Side-chain changes in a minibinder directed at a DUF4145 domain-containing protein

The target, a DUF4145 domain-containing protein from Mesorhizobium sp. WSM4313, has the sequence: MRLDNTGRMEAIAIFPAAKAAHEDIPAPARTFLQQGFETLHAPDAAAVMAGSAVDAMLKAHGLNDGGLYARIDEALNQNLLTDGMAKWAHSVRLGSNRPRHADEKKPHVSADEARQSVEFAEALGNFMFVLTARIDRGIKAAKHAEKSPAT

The starting design, a minibinder of 69 residues, has the sequence: MTEAEFEVALGLILEAIAEQAVLSGEIDPSLVAEFYEKARERIKFGVDSVKEMRKKAHEVLREVKEENQ

Modelled complex:
């Protein structure tokens, strides 16, 4: 028997708890990604949030010109993405557009597509911001060790 | 950049690129060791920026993909 001393946990519970977006991801990208995690039960909403997260990540990395299409291509040109990531990013961009534009052929995003879109947004955040933070901390730690040998 | 700083940065970059390439389906996991070996041969201390390390690492990734397709 699941413990719930109020009973309301089963009546109003959100199964299971949503993932937390990594703290090294700056706002507003972190918030869009978090909302993507929290809306996976509504695939169209999650896909839109994932696209918004990707767009915000690119902007926070200094890619502010043009639309999302152009910024993804520029990120690839600057070696901020692999070829496979760029292809995946364009799939996320197209999926986020379908609910907004009522695509006559495929207006809605499947649950699997939404999960993959949010997963990509998380992977991009890790690559652009979490990795950068790890490199910065590692370089600073190496510098500190070089200065610390004196008594 | 000192050699210690270079080694930390390069290791983190290669790990991140390999992880993403496998996750995206860009390379099979069995190719990760080849990617590391080629990248470490290509990218030596003397490369002064993270940007250039990433550029060279992406070039190596493309080479590994092409040779194994």
């Amino acid at each position: 028997m699941r413990l719930d001393n109020t009973g309301r946990m089963e009546a109003i519970a959100i199964f299971p708890a949503a993932k937390a977006a990594h703290e090294d991801i700056p706002a507003p990208a972190r918030t869009f990604l978090q909302q993507g995690f929290e809306t996976l039960h509504a695939p169209d909403a999650a896909a839109v949030m994932a696209g918004s997260a990707v767009d915000a990540m690119l902007k926070a990395h200094g890619l502010n010109d043009g639309g999302l299409y152009a910024r993804i291509d520029e990120a690839l040109n600057q070696n901020l993405l692999t070829d496979g990531m760029a292809k995946w990013a364009h799939s996320v961009r197209l999926g986020s557009n379908r609910p907004r534009h009522a695509d006559e052929k495929k207006p809605h995003v499947s649950a699997d597509e939404a999960r993959q879109s949010v997963e990509f947004a998380e992977a991009l955040g890790n690559f652009m911001f979490v990795l950068t933070a790890r490199i910065d901390r590692g370089i600073k730690a190496a510098k500190h060790a070089e200065k610390s040998p004196a008594t | 950049m000192t050699e210690a700083e270079f080694e930390v940065a390069l290791g983190l970059i290669l790990e991140a690129i390999a992880e993403q390439a496998v996750l995206s389906g860009e390379i099979d996991p069995s190719l990760v060791a080849e990617f590391y070996e080629k990248a470490r041969e290509r990218i030596k201390f003397g490369v002064d920026s993270v940007k250039e390390m990433r550029k060279k690492a992406h070039e190596v990734l493309r080479e590994v993909k092409e040779e194994n397709q």

The site is a largely helical surface of the target. Along its nonpolar stretch, binder helix 1 lies against Phe127, Leu131, Ile135 and Ile139, reaching Lys143 and Glu146 at one end and Met85 and Trp88 at the other. A more polar patch, formed by target Asn79, Thr82 and Asp83, meets binder helix 3 and the loop after helix 1. All structures here are computed, and every effect on binding is a prediction drawn from them, not a measurement. Each variant is built on the running best, initially the starting design, and compared with it.

The variant E5I/S24M is strongly disfavored by the calculation. Binder Glu5 lies against target Ile139 and Lys143, and binder Ser24 against Gly84 and Trp88, but the variant cannot be placed reliably on the target. Isoleucine removes a charge that may complement Lys143, while methionine may be too long to fit beside Gly84. Either could be responsible.

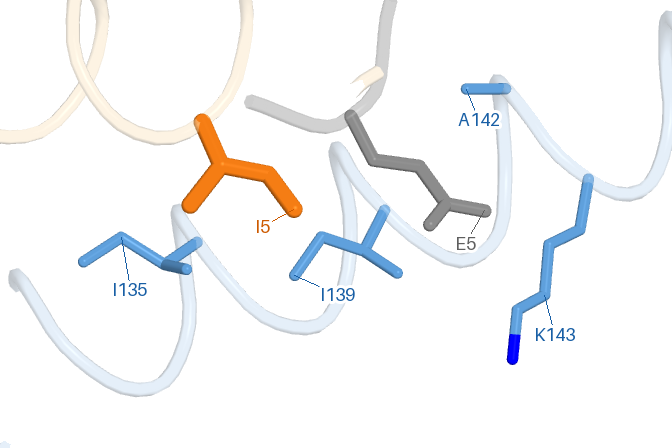
E5I laid onto the earlier design's pose near target Ile139 and Lys143, with the old side chain gray, the new one orange and target residues blue. These views use one predicted model apiece and draw its polar contacts as dashes; the discussion ignores those that don't recur across predictions.

With L12F/R54Y, predicted binding is essentially unchanged. Binder Phe12 keeps the leucine's contacts with target Arg134 and Ile135 and adds Leu131. Binder Tyr54 gives up the arginine's contact with Phe127 and only grazes the target. Elsewhere, binder Gln20 gains hydrogen bonds to the target backbone, and Glu19 meets Phe127 as Val17's future position, here Ile17, leaves it. Gains and losses may cancel, and the starting design stays.

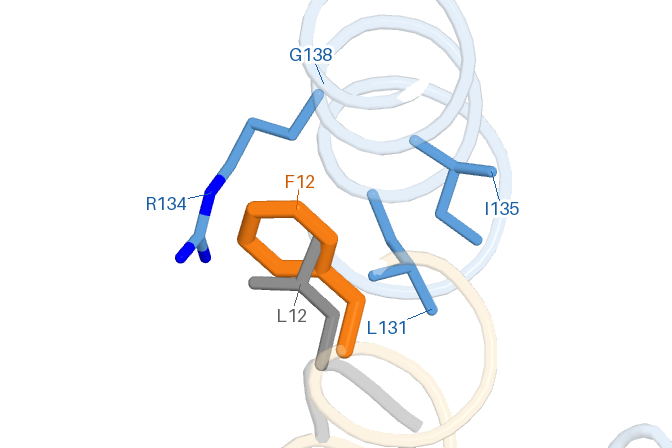
L12F beside target Leu131, Arg134 and Ile135.

T2S/E5Y is expected to be a much weaker binder. The original Thr2 only brushes target Glu146, whereas Glu5 sits against Ile139 and Lys143, and no dependable binding arrangement emerges once both are replaced. The bulky, uncharged tyrosine is the likelier cause, since it alters the more engaged position.

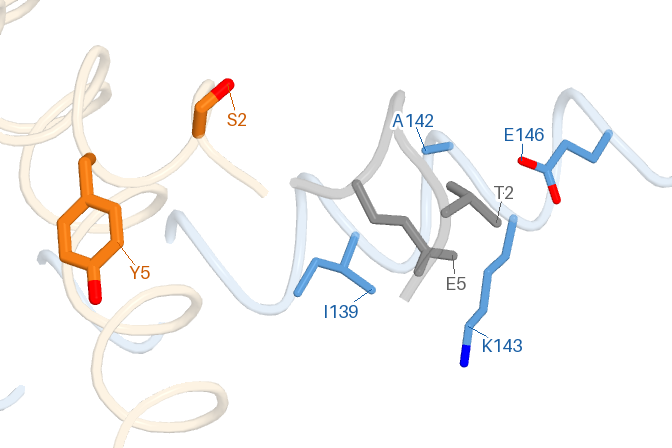
T2S/E5Y laid onto the earlier design's pose near target Ile139, Lys143 and Glu146.

The calculation favors T2S/K56A, which becomes the running best. Binder Ser2 donates a hydrogen bond to target Glu146, which the threonine scarcely reached. Position 56 has no persistent target contact as lysine or alanine, although alanine generally suits a helix. Binder Ala9 also gains contact with Ile139, while Arg54 leaves Phe127 and Lys65 loses its salt bridge to Asp83. The share of each change is unknown, but the acceptance of Ser2 strengthens the case against Tyr5 in the preceding variant.

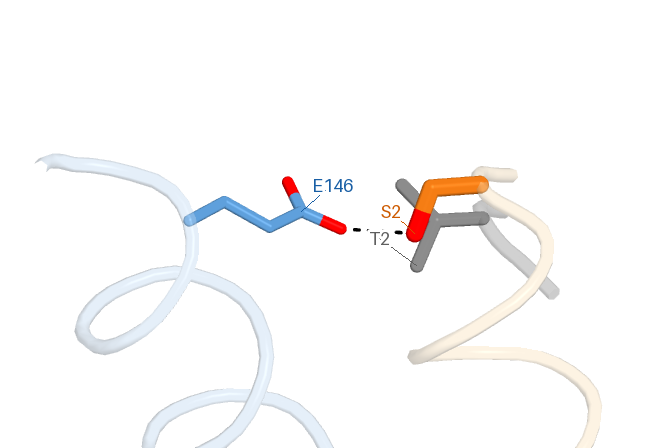
T2S beside target Glu146.

For A4D/K55P, predicted binding is far weaker. Binder Ala4 lightly touches target Ala142 and Glu146, and aspartate puts a negative charge next to that glutamate. Binder Lys55 rests against Asn79, which proline hardly reaches. Proline also lacks the backbone amide hydrogen that a helix needs, so charge repulsion and distortion of helix 3 are both plausible costs.

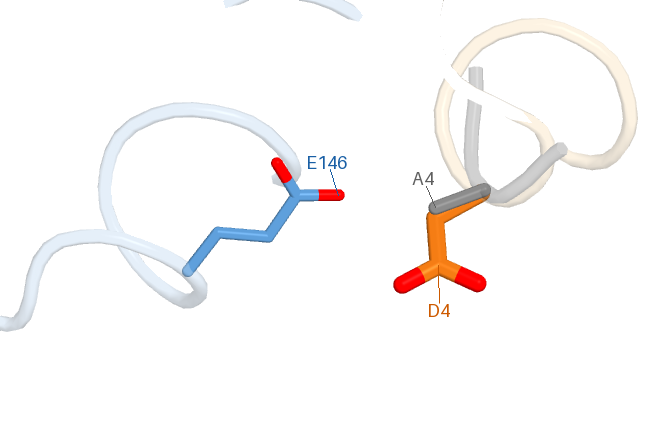
A4D beside target Glu146.

L12W/E15I is heavily disfavored by the calculation. Binder Trp12 still meets target Arg134 but loses the leucine's contact with Ile135, suggesting that the large ring does not settle into the same space. Binder Glu15 lies just within reach of Arg134, whereas isoleucine makes no lasting contact and cannot complement its positive charge.

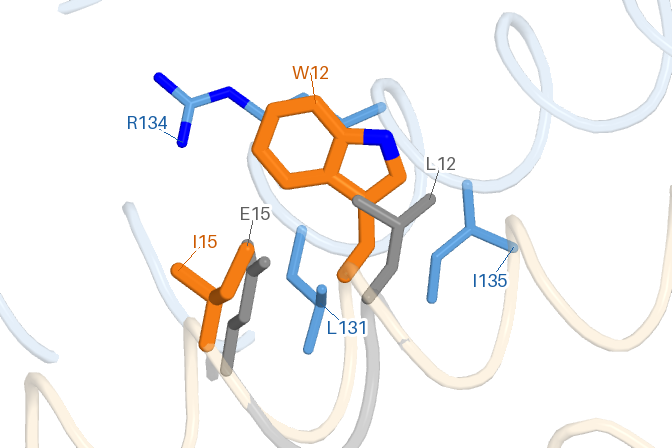
L12W/E15I near target Leu131, Arg134 and Ile135.

The pair L12F/R62M gives much weaker predicted binding. Like leucine, binder Phe12 contacts target Arg134 and Ile135, but Met62 replaces a salt bridge to Asp83 with only a glancing contact. Binder Lys65 regains its own bridge to Asp83, and Ala9 loses Ile139. Because Phe12 appeared earlier in a neutral variant, the loss of Arg62 is the more probable cause, and the lysine seems unable to make up for it.

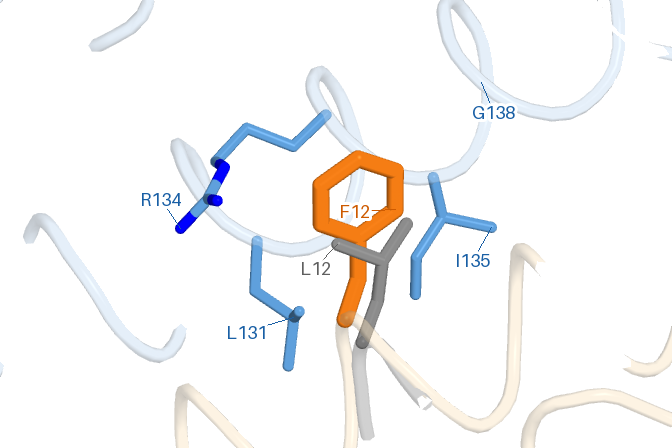
L12F near target Leu131, Arg134, Ile135 and Gly138.

E5K/Q20R is expected to bind far more weakly, and its position on the target is left uncertain. Lysine at binder position 5 could pair with target Glu146, but it also brings a positive charge toward Lys143. Binder Gln20 fits against Met85 and Phe127, a nonpolar setting in which the longer, charged arginine may be hard to bury.

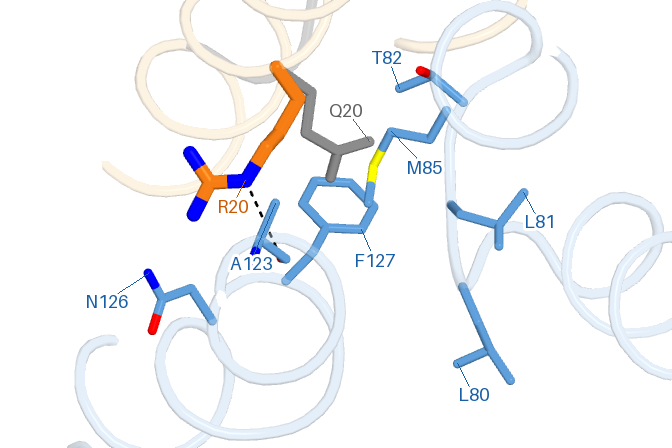
Q20R among target Thr82, Met85, Ala123 and Phe127.

The calculation strongly disfavors V8G/E26N/H58L. No trustworthy complex is obtained, so only the former contacts can be read. Binder Val8 covers target Gly138, and glycine would leave that surface bare while loosening helix 1. Binder Glu26 hydrogen-bonds to Thr82 and the Gly84 backbone, which the shorter asparagine may not reach. Binder His58 hydrogen-bonds to the Asn79 backbone, as a leucine side chain cannot.

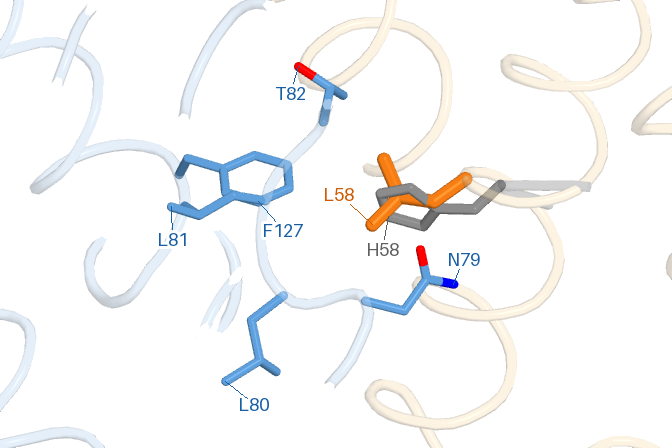
H58L near target Asn79, Leu81 and Thr82.

Predicted binding is weaker for Q20M/H58L. Binder Met20 keeps the glutamine's contact with target Met85 but exchanges Phe127 for Phe120 and Ala123. Binder Leu58 still lies against Asn79 and Thr82, without the histidine's hydrogen bond. Added nonpolar character apparently does not repay the lost contacts, although the cost cannot be divided between the two changes.

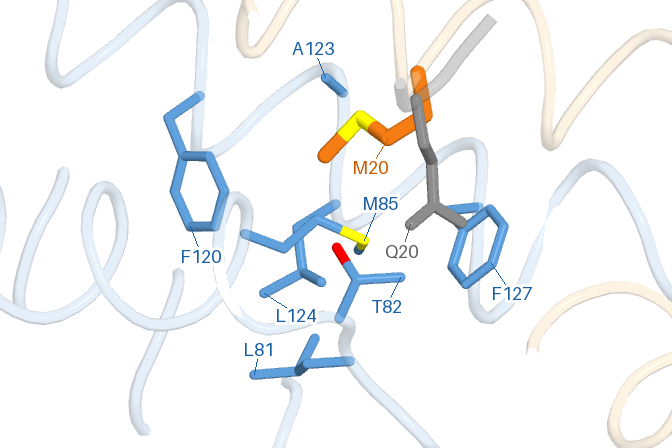
Q20M among target Met85, Phe120, Ala123 and Phe127.

A4L/H58N is expected to be a stronger binder and takes over as the running best. Binder Leu4 rests against target Ala142 and Glu146, which alanine only skimmed, and brings no repelling charge. Binder Asn58 trades the histidine's contacts for hydrogen bonds to the Asn79 side chain and Leu81 backbone, as suits a small amide beside a polar loop. Either change may contribute, and the gain comes even though binder Leu23 leaves Trp88 and Ser24 leaves Gly84.

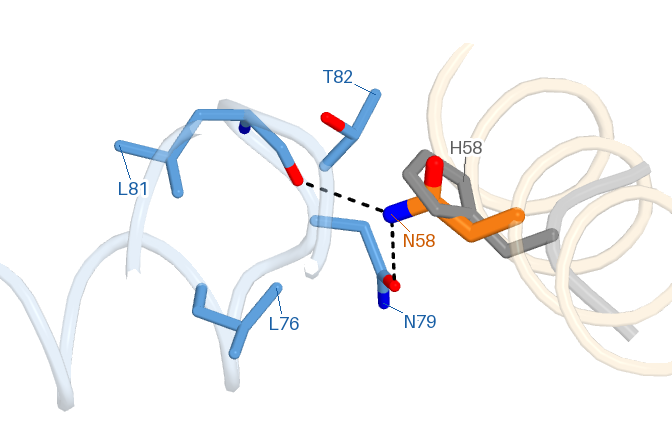
H58N near target Asn79, Leu81 and Thr82.

With L12K/L61Q, predicted binding becomes much weaker and the variant has no well-defined placement. Binder Leu12 lies against target Arg134 and Ile135, and Leu61 against Thr82. Both replacements make nonpolar contact residues polar, and lysine would additionally place a positive charge near Arg134.

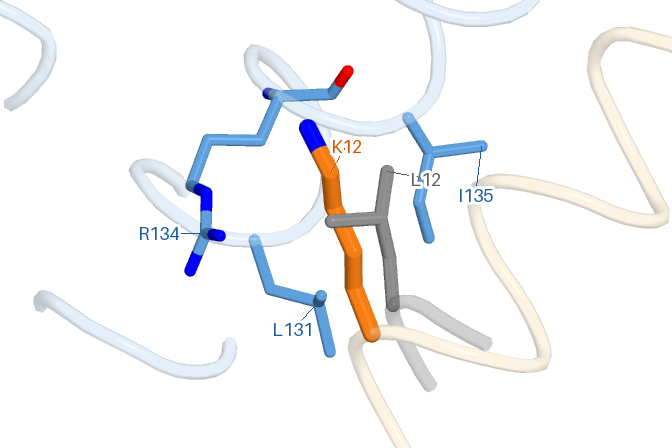
L12K laid onto the earlier design's pose near target Leu131, Arg134 and Ile135.

I17V/R62E is disfavored by a wide margin in the calculation. Binder Val17 preserves the isoleucine's contact with target Phe127, but Glu62 turns the salt bridge with Asp83 into a meeting of like charges. Binder Asn58 also loses its hydrogen bonds, while Ala16 gains contact with Phe127, and Leu23 and Ser24 with Trp88. The charge reversal is the likelier cause, consistent with the result for Met62.

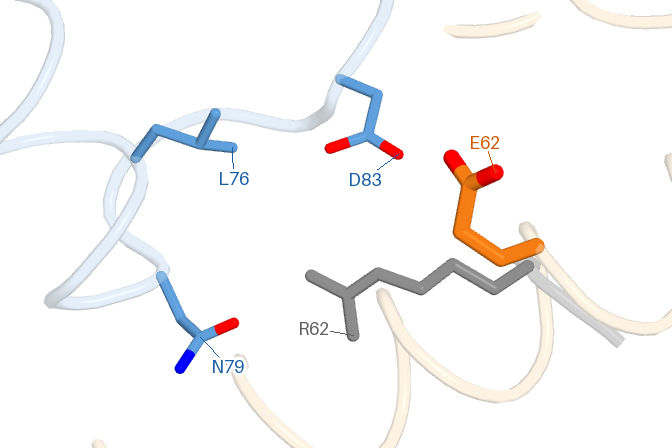
R62E near target Leu76, Asn79 and Asp83.

A far weaker binder is expected from E26D/R54Y, for which the modeling settles on no reliable complex. Aspartate keeps the charge of binder Glu26 but may be too short for its hydrogen bonds to target Thr82 and Gly84. Binder Arg54 now hydrogen-bonds to the backbone of Leu80 and Phe127, an arrangement that tyrosine is unlikely to reproduce. Tyr54 was tolerated earlier, but alongside Phe12 and in a design lacking those bonds, so neither change is cleared.

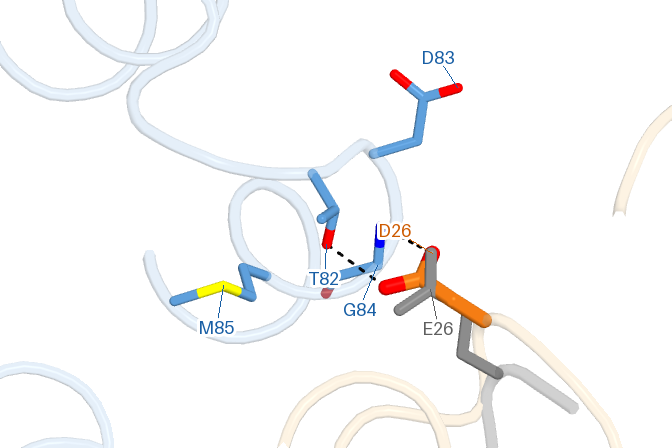
E26D near target Thr82, Asp83 and Gly84.

For L4Y/E26N/L61F, predicted binding is again much weaker. Binder Tyr4 retains the leucine's contacts with target Ala142 and Glu146. Binder Asn26 still touches Gly84 but forms none of the glutamate's hydrogen bonds, and Phe61 loses the leucine's hold on Thr82. The hydrogen bonds of binder Asn58 also disappear, as does a salt bridge between binder Glu15 and target Arg134. Most losses cluster around Thr82, which points more toward positions 26 and 61 than toward position 4.

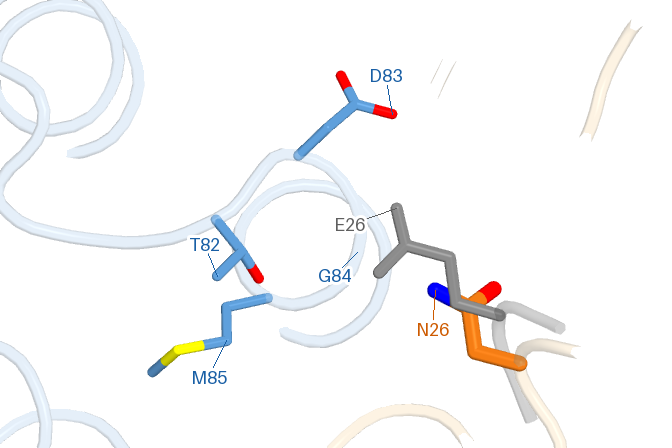
E26N near target Thr82, Asp83 and Gly84.

A16G/I17V/K44I is favored by the calculation and becomes the running best. Binder Gly16 keeps only a trace of the alanine's contact with target Leu131, Val17 stays against Phe127, and loop position 44 has no regular target contact before or after. These contacts do not explain the gain. Smaller side chains may let helix 1 sit closer, since binder Leu23 regains Trp88, Ser24 regains Gly84 and Glu26 meets Asp83. The acceptance of Val17 also supports the earlier suspicion of Glu62.

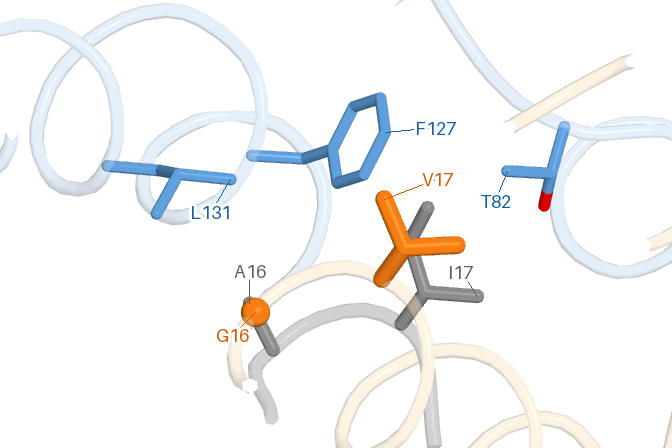
A16G/I17V near target Thr82, Phe127 and Leu131.

The best design overall carries T2S/A4L/A16G/I17V/K44I/K56A/H58N. Its predicted binding is much stronger than that of the starting design, and its interface is modeled with confidence. Its sequence is: MSELEFEVALGLILEGVAEQAVLSGEIDPSLVAEFYEKARERIIFGVDSVKEMRKAANEVLREVKEENQ

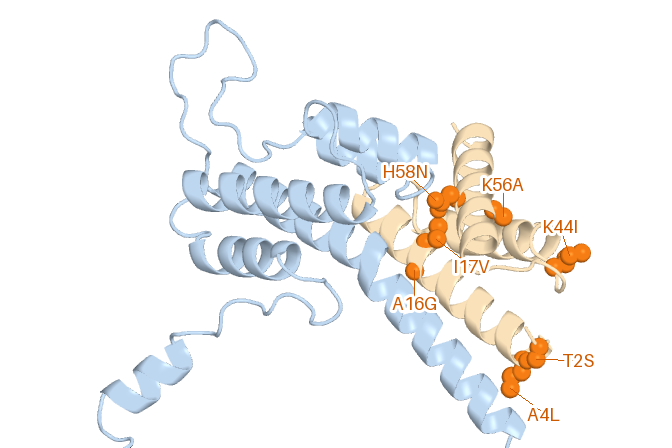
The whole final complex, with the target pale blue, the binder pale orange and the side chains that differ from the start as orange spheres.

Since every variant combines changes, the preferences at single positions remain inferences. Along helix 1, the predictions favor nonpolar side chains of moderate size: binder Leu4 against target Ala142, Val8 over Gly138, Leu12 and Ile13 against Ile135, and Val17 against Phe127, with small residues at positions 9, 16 and 24. Phenylalanine can be tolerated at position 12, whereas tryptophan and lysine appear only in strongly disfavored variants. Polar residues complete this face, with binder Ser2 bonding to target Glu146, Glu5 beside Lys143, Glu15 paired with Arg134, and the neutral Gln20 against Met85 and Phe127.

Around the target's polar patch, the predictions favor binder Glu26, long enough to bond with Thr82 and Gly84, together with Leu61 against Thr82 and a positive Arg62 opposite Asp83. Binder Arg54 adds hydrogen bonds to target Thr132 and the Phe127 backbone. A polar residue appears preferable to leucine at position 58, although the hydrogen bonds of Asn58 do not persist in the final model. The changes to avoid, by these predictions, are replacing Glu5, shortening Glu26, removing the charge of Arg62, placing an acid at position 4 beside target Glu146, and introducing proline into helix 3.